# Nanobody design against a *Bremerella* regulator of nucleoside diphosphate kinase

The target is the regulator of nucleoside diphosphate kinase from *Bremerella*, or possibly one domain of it. The site spans β-strands, which carry acidic and hydrophobic side chains, and neighbouring helical segments that contribute isoleucines.

Target sequence: MIQKKKPTKHIILTDGDYRRLVALLNDSFALALSQKPYLKDLRGELDIAEIVESGKIPRDVVTMHSIVRLRDVSSHEVDVFTLVFPREANIIEGKLSVLAPIGTAILGQRVGDVVTWPVPSGNVKVEIEEVLAPDSRLETTL

Starting nanobody: QVQLQESGGGLVQAGGSLRLSCAASGSTSGIKSWGWYRQAPGKQREFVAISRRFLTEYAGSVKGRFTISRDNAKNTVYLQMNSLEPEDTAVYYCNVRKIIEEYWGQGTQVTVSA

Here is the predicted structure of the unmutated complex.
């Protein structure tokens, strides 16, 4: 019997990002990773993803290369990440792989959404405080 | 200035478990990440695990066996090491980073006998 399906997120992507994500999940290394429940969910979400031109991605939606401010609901502490493909990942620079549990959890979410994902110490609950479009991050000086 | 004190190392048989602790003191506000590194005799220091708010990463050789965690109230980071192998024998170092500053502990020896 197929496992009961979780509610599917509405992911919005450019065609280029969609093709890169599909290719990543079809790679033989990515097949080993797809045995993880959250990566299986991502594959299902990509099957029904909305493909749009880059200018049509809503400004409040987390997509590839979005800069995202996340607030820990319990501690109120914040951190800022850029959602990236795995080869670009760098935890010290705040570059968060889309294939990490938090990366898959926030892809497709909107400003104000609260997401929860498991970590070794339990569950983490965060609010998406702010989303910047991939090309808009240079406007935050001063 | 951050001071780091590791503890919990020792001798254990293959297949066994150890839990390392690293207590941070001093100017601990502003720490962005907590990490564990290790150095075996004759080898370069290598990455083991890192924790940043909302994120953890592990070296491939320890993934699934080691778990990094933190107790914010105690300013302490832990490394739970399960299914230890002789190849895990090393001095384990705690590392913390602020934006540009990096601090290291003195290390704790872990020895895994066959």

All structures and binding effects here are model predictions, and experiments might show something different. Numbering is sequential along each chain and follows no antibody scheme. Each candidate is compared with the parent sequence, the best design up to that point, and its changes are carried forward only if it does better.

## 1. I100->N

I100->N alters a CDR3 residue with no stable contact to the target. Computed binding goes up, and the change is kept. The asparagine makes no lasting contact either, so the interface does not explain the gain.

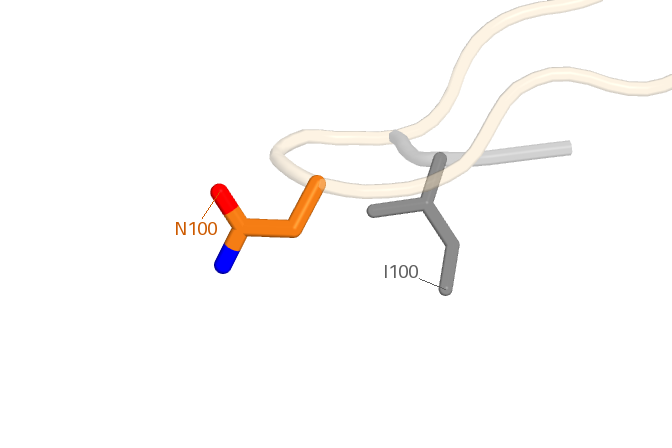
I100->N, with the old side chain gray and the new one orange; target residues, blue in close-ups, are too distant to appear here. Only one of the repeated predictions is pictured each time, with dashes for its possible hydrogen bonds; the text counts only contacts that most of the models share.

## 2. R52->Y and L55->I

Both changes lie in CDR2. Binder R52 forms a salt bridge with target D79, hydrogen-bonds to the backbone of V80, I91 and I92, and rests against F81 and I91. Binder L55 touches target F81, I91 and L96.

The pair is predicted to impair binding. The tyrosine hydrogen-bonds to target D79, but the salt bridge and backbone bonds disappear, while the isoleucine trades target F81 for I102. The nanobody shifts, drawing its F54 away from target D72, F81 and I102. Losing the arginine's anchoring is a plausible cause, although neither change is isolated.

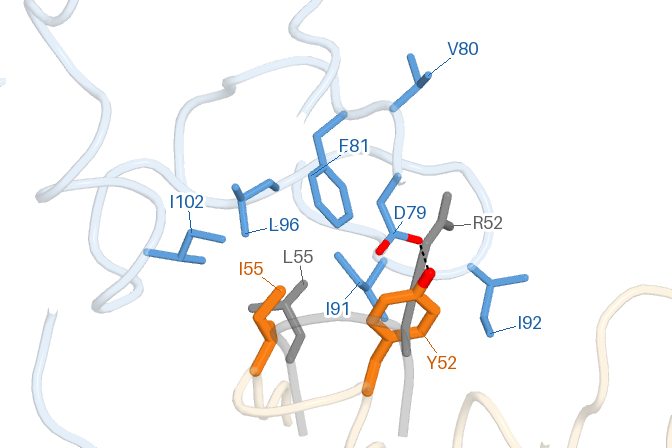
R52->Y and L55->I beside target D79, F81, I91, L96 and I102.

## 3. R53->P and F54->M

In CDR2, R53 forms a salt bridge with target E77, and F54 lies among target L70, D72, F81, I102, W117, V124 and V126.

Replacing them with proline and methionine is predicted to improve binding, and both enter the parent sequence. The proline lies along target E77, V78 and D79. The methionine contacts target L70, R71, D72, V78, D79, F81 and V126, and its backbone hydrogen-bonds to D79. The binder's framework R70 takes over the salt bridge to E77. A stiffer backbone and a more flexible side chain may together seat the loop closer to the strand.

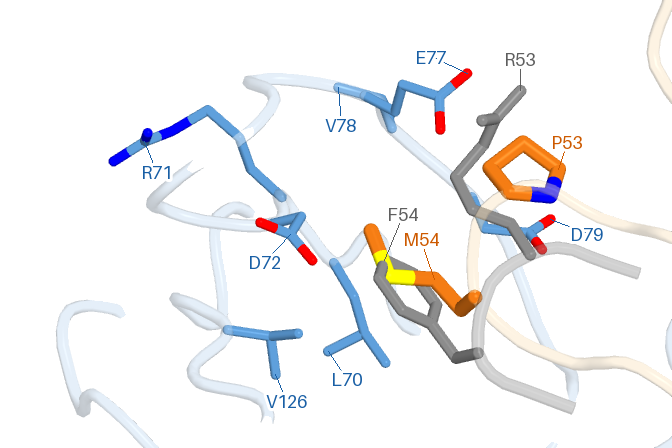
R53->P and F54->M with target L70, D72, E77, V78 and D79.

## 4. I50->F

This candidate enlarges CDR2 residue I50, which touches target I92. Computed binding is essentially unchanged, and the parent sequence stands. The ring reaches both I91 and I92 on the target, but binder R52 stops resting against I91, so gain and loss may cancel.

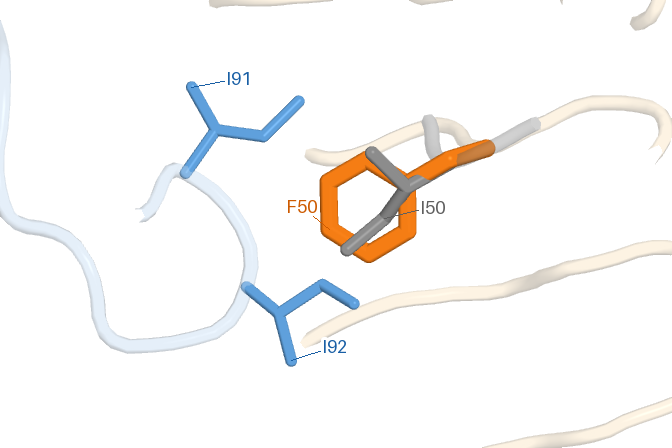
I50->F next to target I91 and I92.

## 5. M54->A and E57->K

Binder M54 nestles among target strand residues including L70, F81 and V126, while E57, also in CDR2, touches target I91.

With alanine and lysine in their places, computed binding goes down sharply. The lysine still meets I91, but the alanine touches only target W117 and lacks the backbone bond to D79. An underfilled hydrophobic pocket is the likely cause, though the charge reversal may contribute.

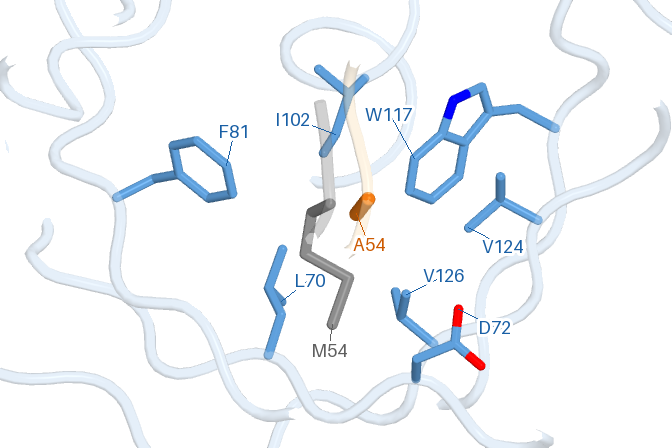
M54->A amid target L70, F81, W117 and V126.

## 6. R52->Y

Here tyrosine alone replaces the binder arginine that pairs with target D79 and bonds to the backbone of V80, I91 and I92.

The change is predicted to impair binding severely. The tyrosine still lies against target D79, F81 and I91 and bonds to the backbone of I91, I92 and G94, but the salt bridge and the V80 bond are gone. Bulk and hydrogen bonding apparently cannot substitute for a positive charge beside D79.

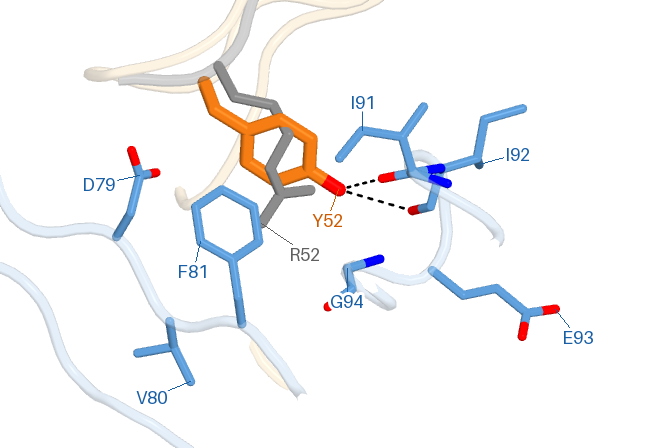
R52->Y with target D79, V80, F81, I91, I92 and G94.

## 7. I50->Y and E57->I

Binder I50 and E57 touch target I92 and I91, respectively. Computed binding goes down when they become tyrosine and isoleucine. The tyrosine covers both target residues and the isoleucine retains I91, while binder R52 loses its packing there. Phenylalanine produced the same pattern without penalty, so the contacts leave the decline unexplained; the added hydroxyl or the hydrophobic residue at 57 could be responsible.

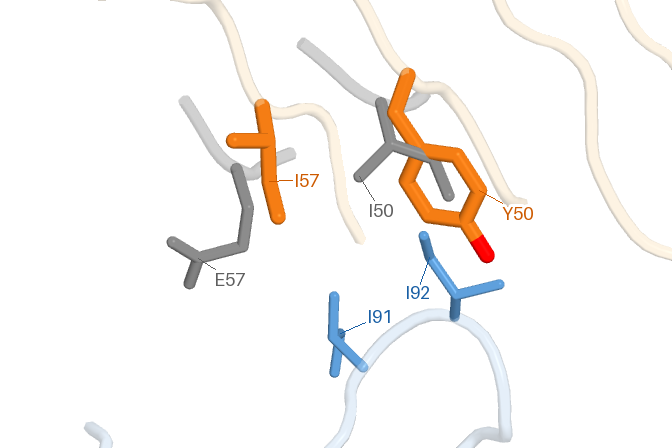
I50->Y and E57->I beside target I91 and I92.

## 8. M54->K

Lysine replaces the binder methionine that contacts hydrophobic L70, F81 and V126 and acidic D72 and D79 on the target. Computed binding goes down steeply, and no reliable bound arrangement emerges. Despite the nearby acids, burying a charge in this pocket is probably too costly.

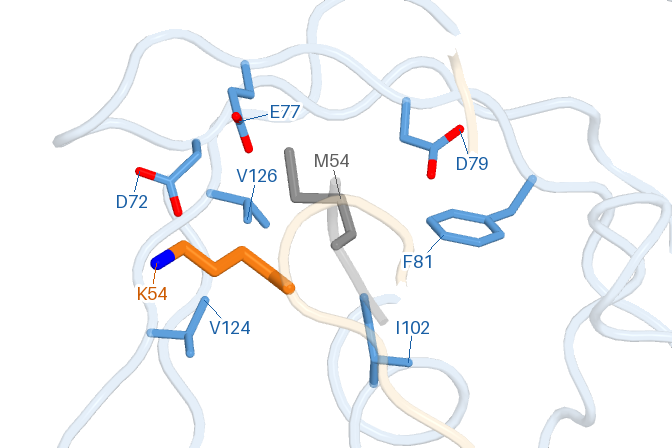
M54->K among target D72, D79, F81 and V126.

## 9. L55->V and E57->Q

These changes shorten binder L55, which touches target F81, I91 and I102, and neutralize binder E57, which touches I91.

Predicted binding holds about level, so neither is kept. The valine retains target F81 and I91, and the glutamine retains I91. Binder M54 loses its F81 contact and its backbone bond to D79, which suggests that this bond is dispensable, as is the charge at 57.

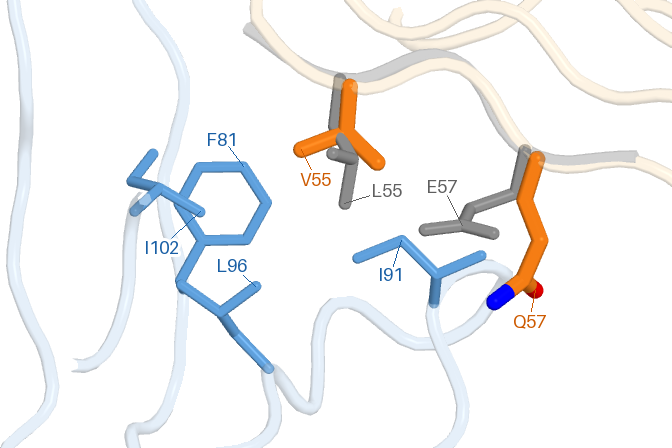
L55->V and E57->Q with target F81, I91, L96 and I102.

## 10. R52->V and R97->H

This candidate replaces two binder arginines: R52, the partner of target D79, and R97 in CDR3, which leans on target I92. It is predicted to impair binding greatly, and the nanobody cannot be placed with confidence. Valine can reproduce none of the polar side-chain bonds of R52, a likely explanation, though the histidine's share is unknown.

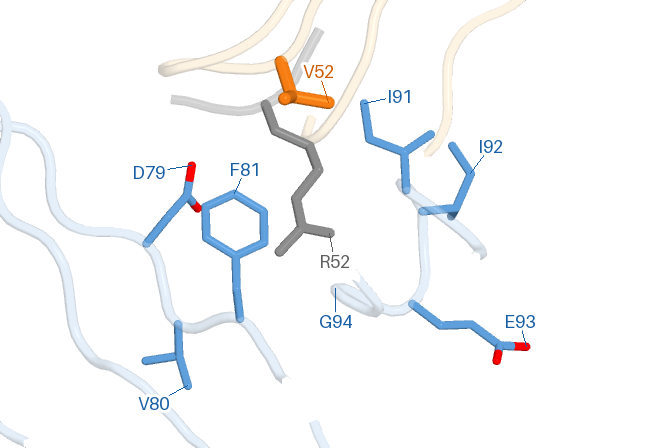
R52->V near target D79, V80, F81, I91 and I92.

## 11. P53->E

Binder P53 lies along target E77, V78 and D79. With glutamate there, computed binding goes down by a large margin, leaving no dependable model of the complex. Repulsion from the two target acids probably compounds the loss of proline's rigidity.

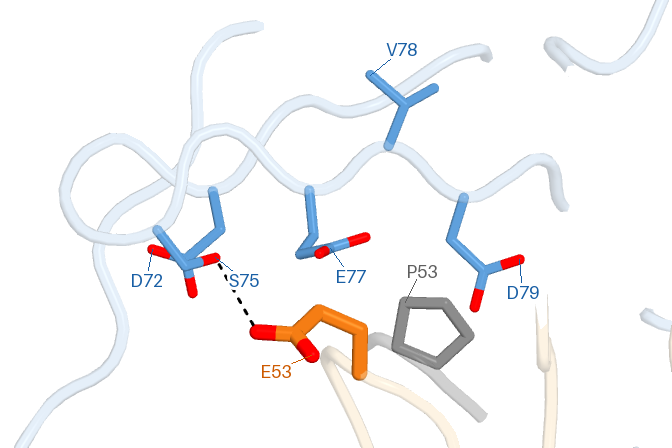
P53->E facing target E77, V78 and D79.

## 12. I50->L and P53->A

In the parent sequence, I50 touches target I92 and P53 follows the target strand from E77 to D79.

The two changes are predicted to impair binding strongly. The leucine adds target I91. The alanine loses V78 and makes a backbone bond to D79, while binder M54 gives up its own. The loop may sit differently without proline, although this candidate does not separate the two changes.

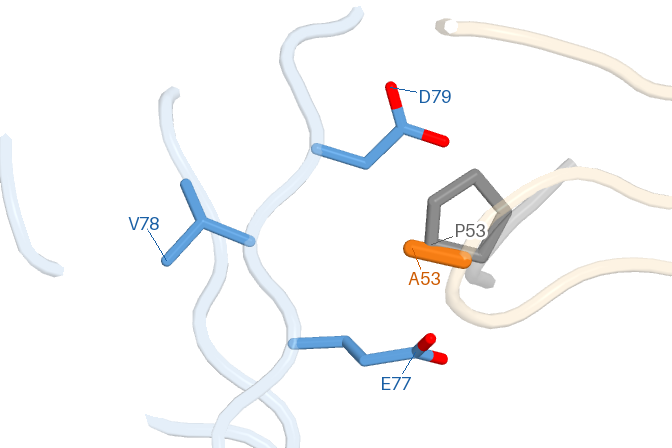
P53->A alongside target E77, V78 and D79.

## 13. R52->G

Glycine removes the binder side chain that links target D79 and V80 to helical I91 and I92. Computed binding goes far down, and the binding geometry becomes uncertain. This single change supports the inference that the arginine anchors CDR2 across strand and helix.

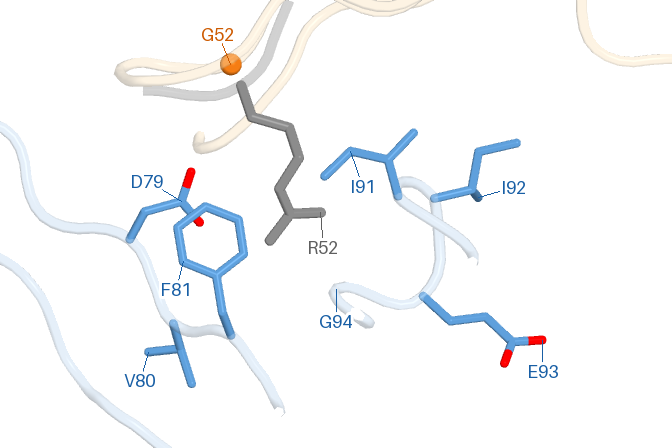
R52->G with target D79, V80, F81, I91 and I92.

## 14. I50->L and E57->S

Binder I50, against target I92, again becomes leucine, while E57, against target I91, becomes serine. Computed binding stays about the same, and the parent sequence is retained. The leucine contacts both isoleucines, and the serine only grazes I91. Leucine thus seems tolerated, which points to P53->A as the main liability in candidate 12.

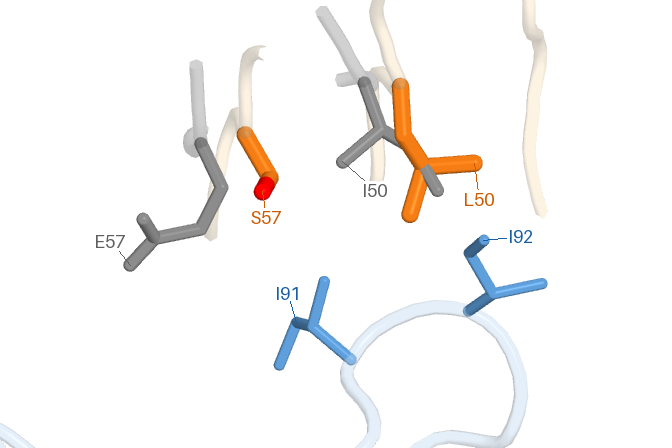
I50->L and E57->S next to target I91 and I92.

## 15. M54->L and E57->D

Both changes are conservative. Binder M54 contacts target L70, R71, D72, V78, D79, F81 and V126, and binder E57 touches I91.

Computed binding goes up, and both are carried forward. The leucine keeps target L70, D72, D79 and F81 along with the backbone bond, and the aspartate stays on I91. No new contact accounts for the gain. Leucine may lose less conformational freedom on binding than methionine, but either change could be responsible.

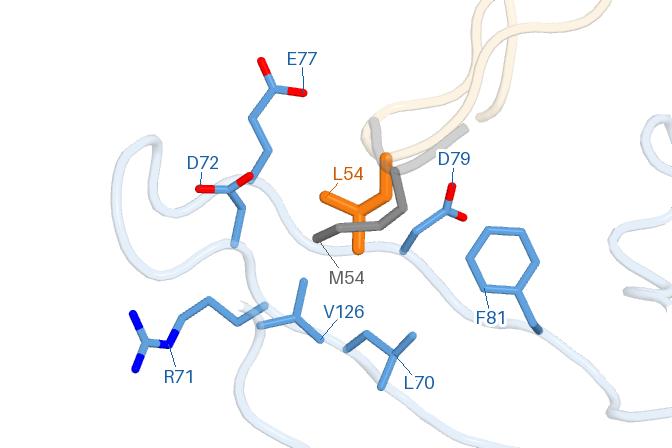
M54->L among target L70, D72, D79, F81 and V126.

## 16. R52->Y and L55->I

This pair returns in the remodelled loop, where binder R52 holds its salt bridge to target D79 and its backbone bonds, and binder L55 touches target F81, I91 and I102.

It is predicted to impair binding severely. The tyrosine bonds to the backbone of target I91 and I92 but forfeits the salt bridge and the V80 bond, and the isoleucine exchanges I102 for L96. Given candidate 6, losing the arginine is probably sufficient explanation.

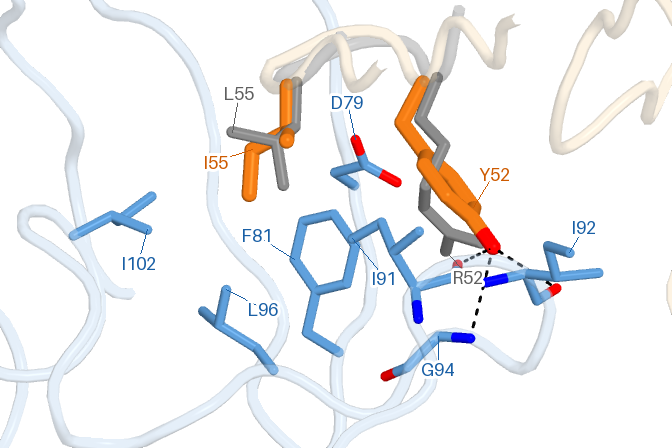
R52->Y and L55->I with target D79, F81, I91, I92, L96 and I102.

## The resulting design and the target's preferences

The best design is candidate 15, which carries R53->P, F54->L, E57->D and I100->N. Its predicted binding is far better than that of the starting nanobody, and its interface is modelled with confidence.

Final sequence: QVQLQESGGGLVQAGGSLRLSCAASGSTSGIKSWGWYRQAPGKQREFVAISRPLLTDYAGSVKGRFTISRDNAKNTVYLQMNSLEPEDTAVYYCNVRKINEEYWGQGTQVTVSA

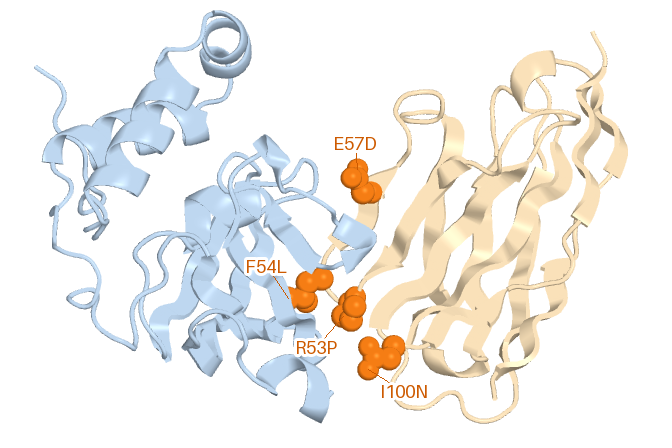
The final complex, with the target pale blue, the binder pale orange and side chains that differ from the start as orange spheres.

The predictions favor an interface centred on binder positions 52 to 54. Position 52 calls for arginine, which pairs with target D79 and bonds to the backbone of both strand and helix. Position 53 does best with proline along target E77 to D79. Position 54 suits a sizeable hydrophobic side chain, such as leucine or methionine, against target L70 and F81.

Around this core, binder L55 and D57 cover target I91, binder F47, I50 and R97 meet target I92, and the binder's framework R70 and N72 engage target E77. The flanking positions appear more permissive: 50 accepts leucine or phenylalanine, 55 accepts valine, and 57 accepts acidic or neutral polar residues. Extra contact with target I91 from position 50 brings no computed benefit. The predictions argue against replacing R52, placing glutamate or alanine at 53, and putting a very small or positively charged residue at 54.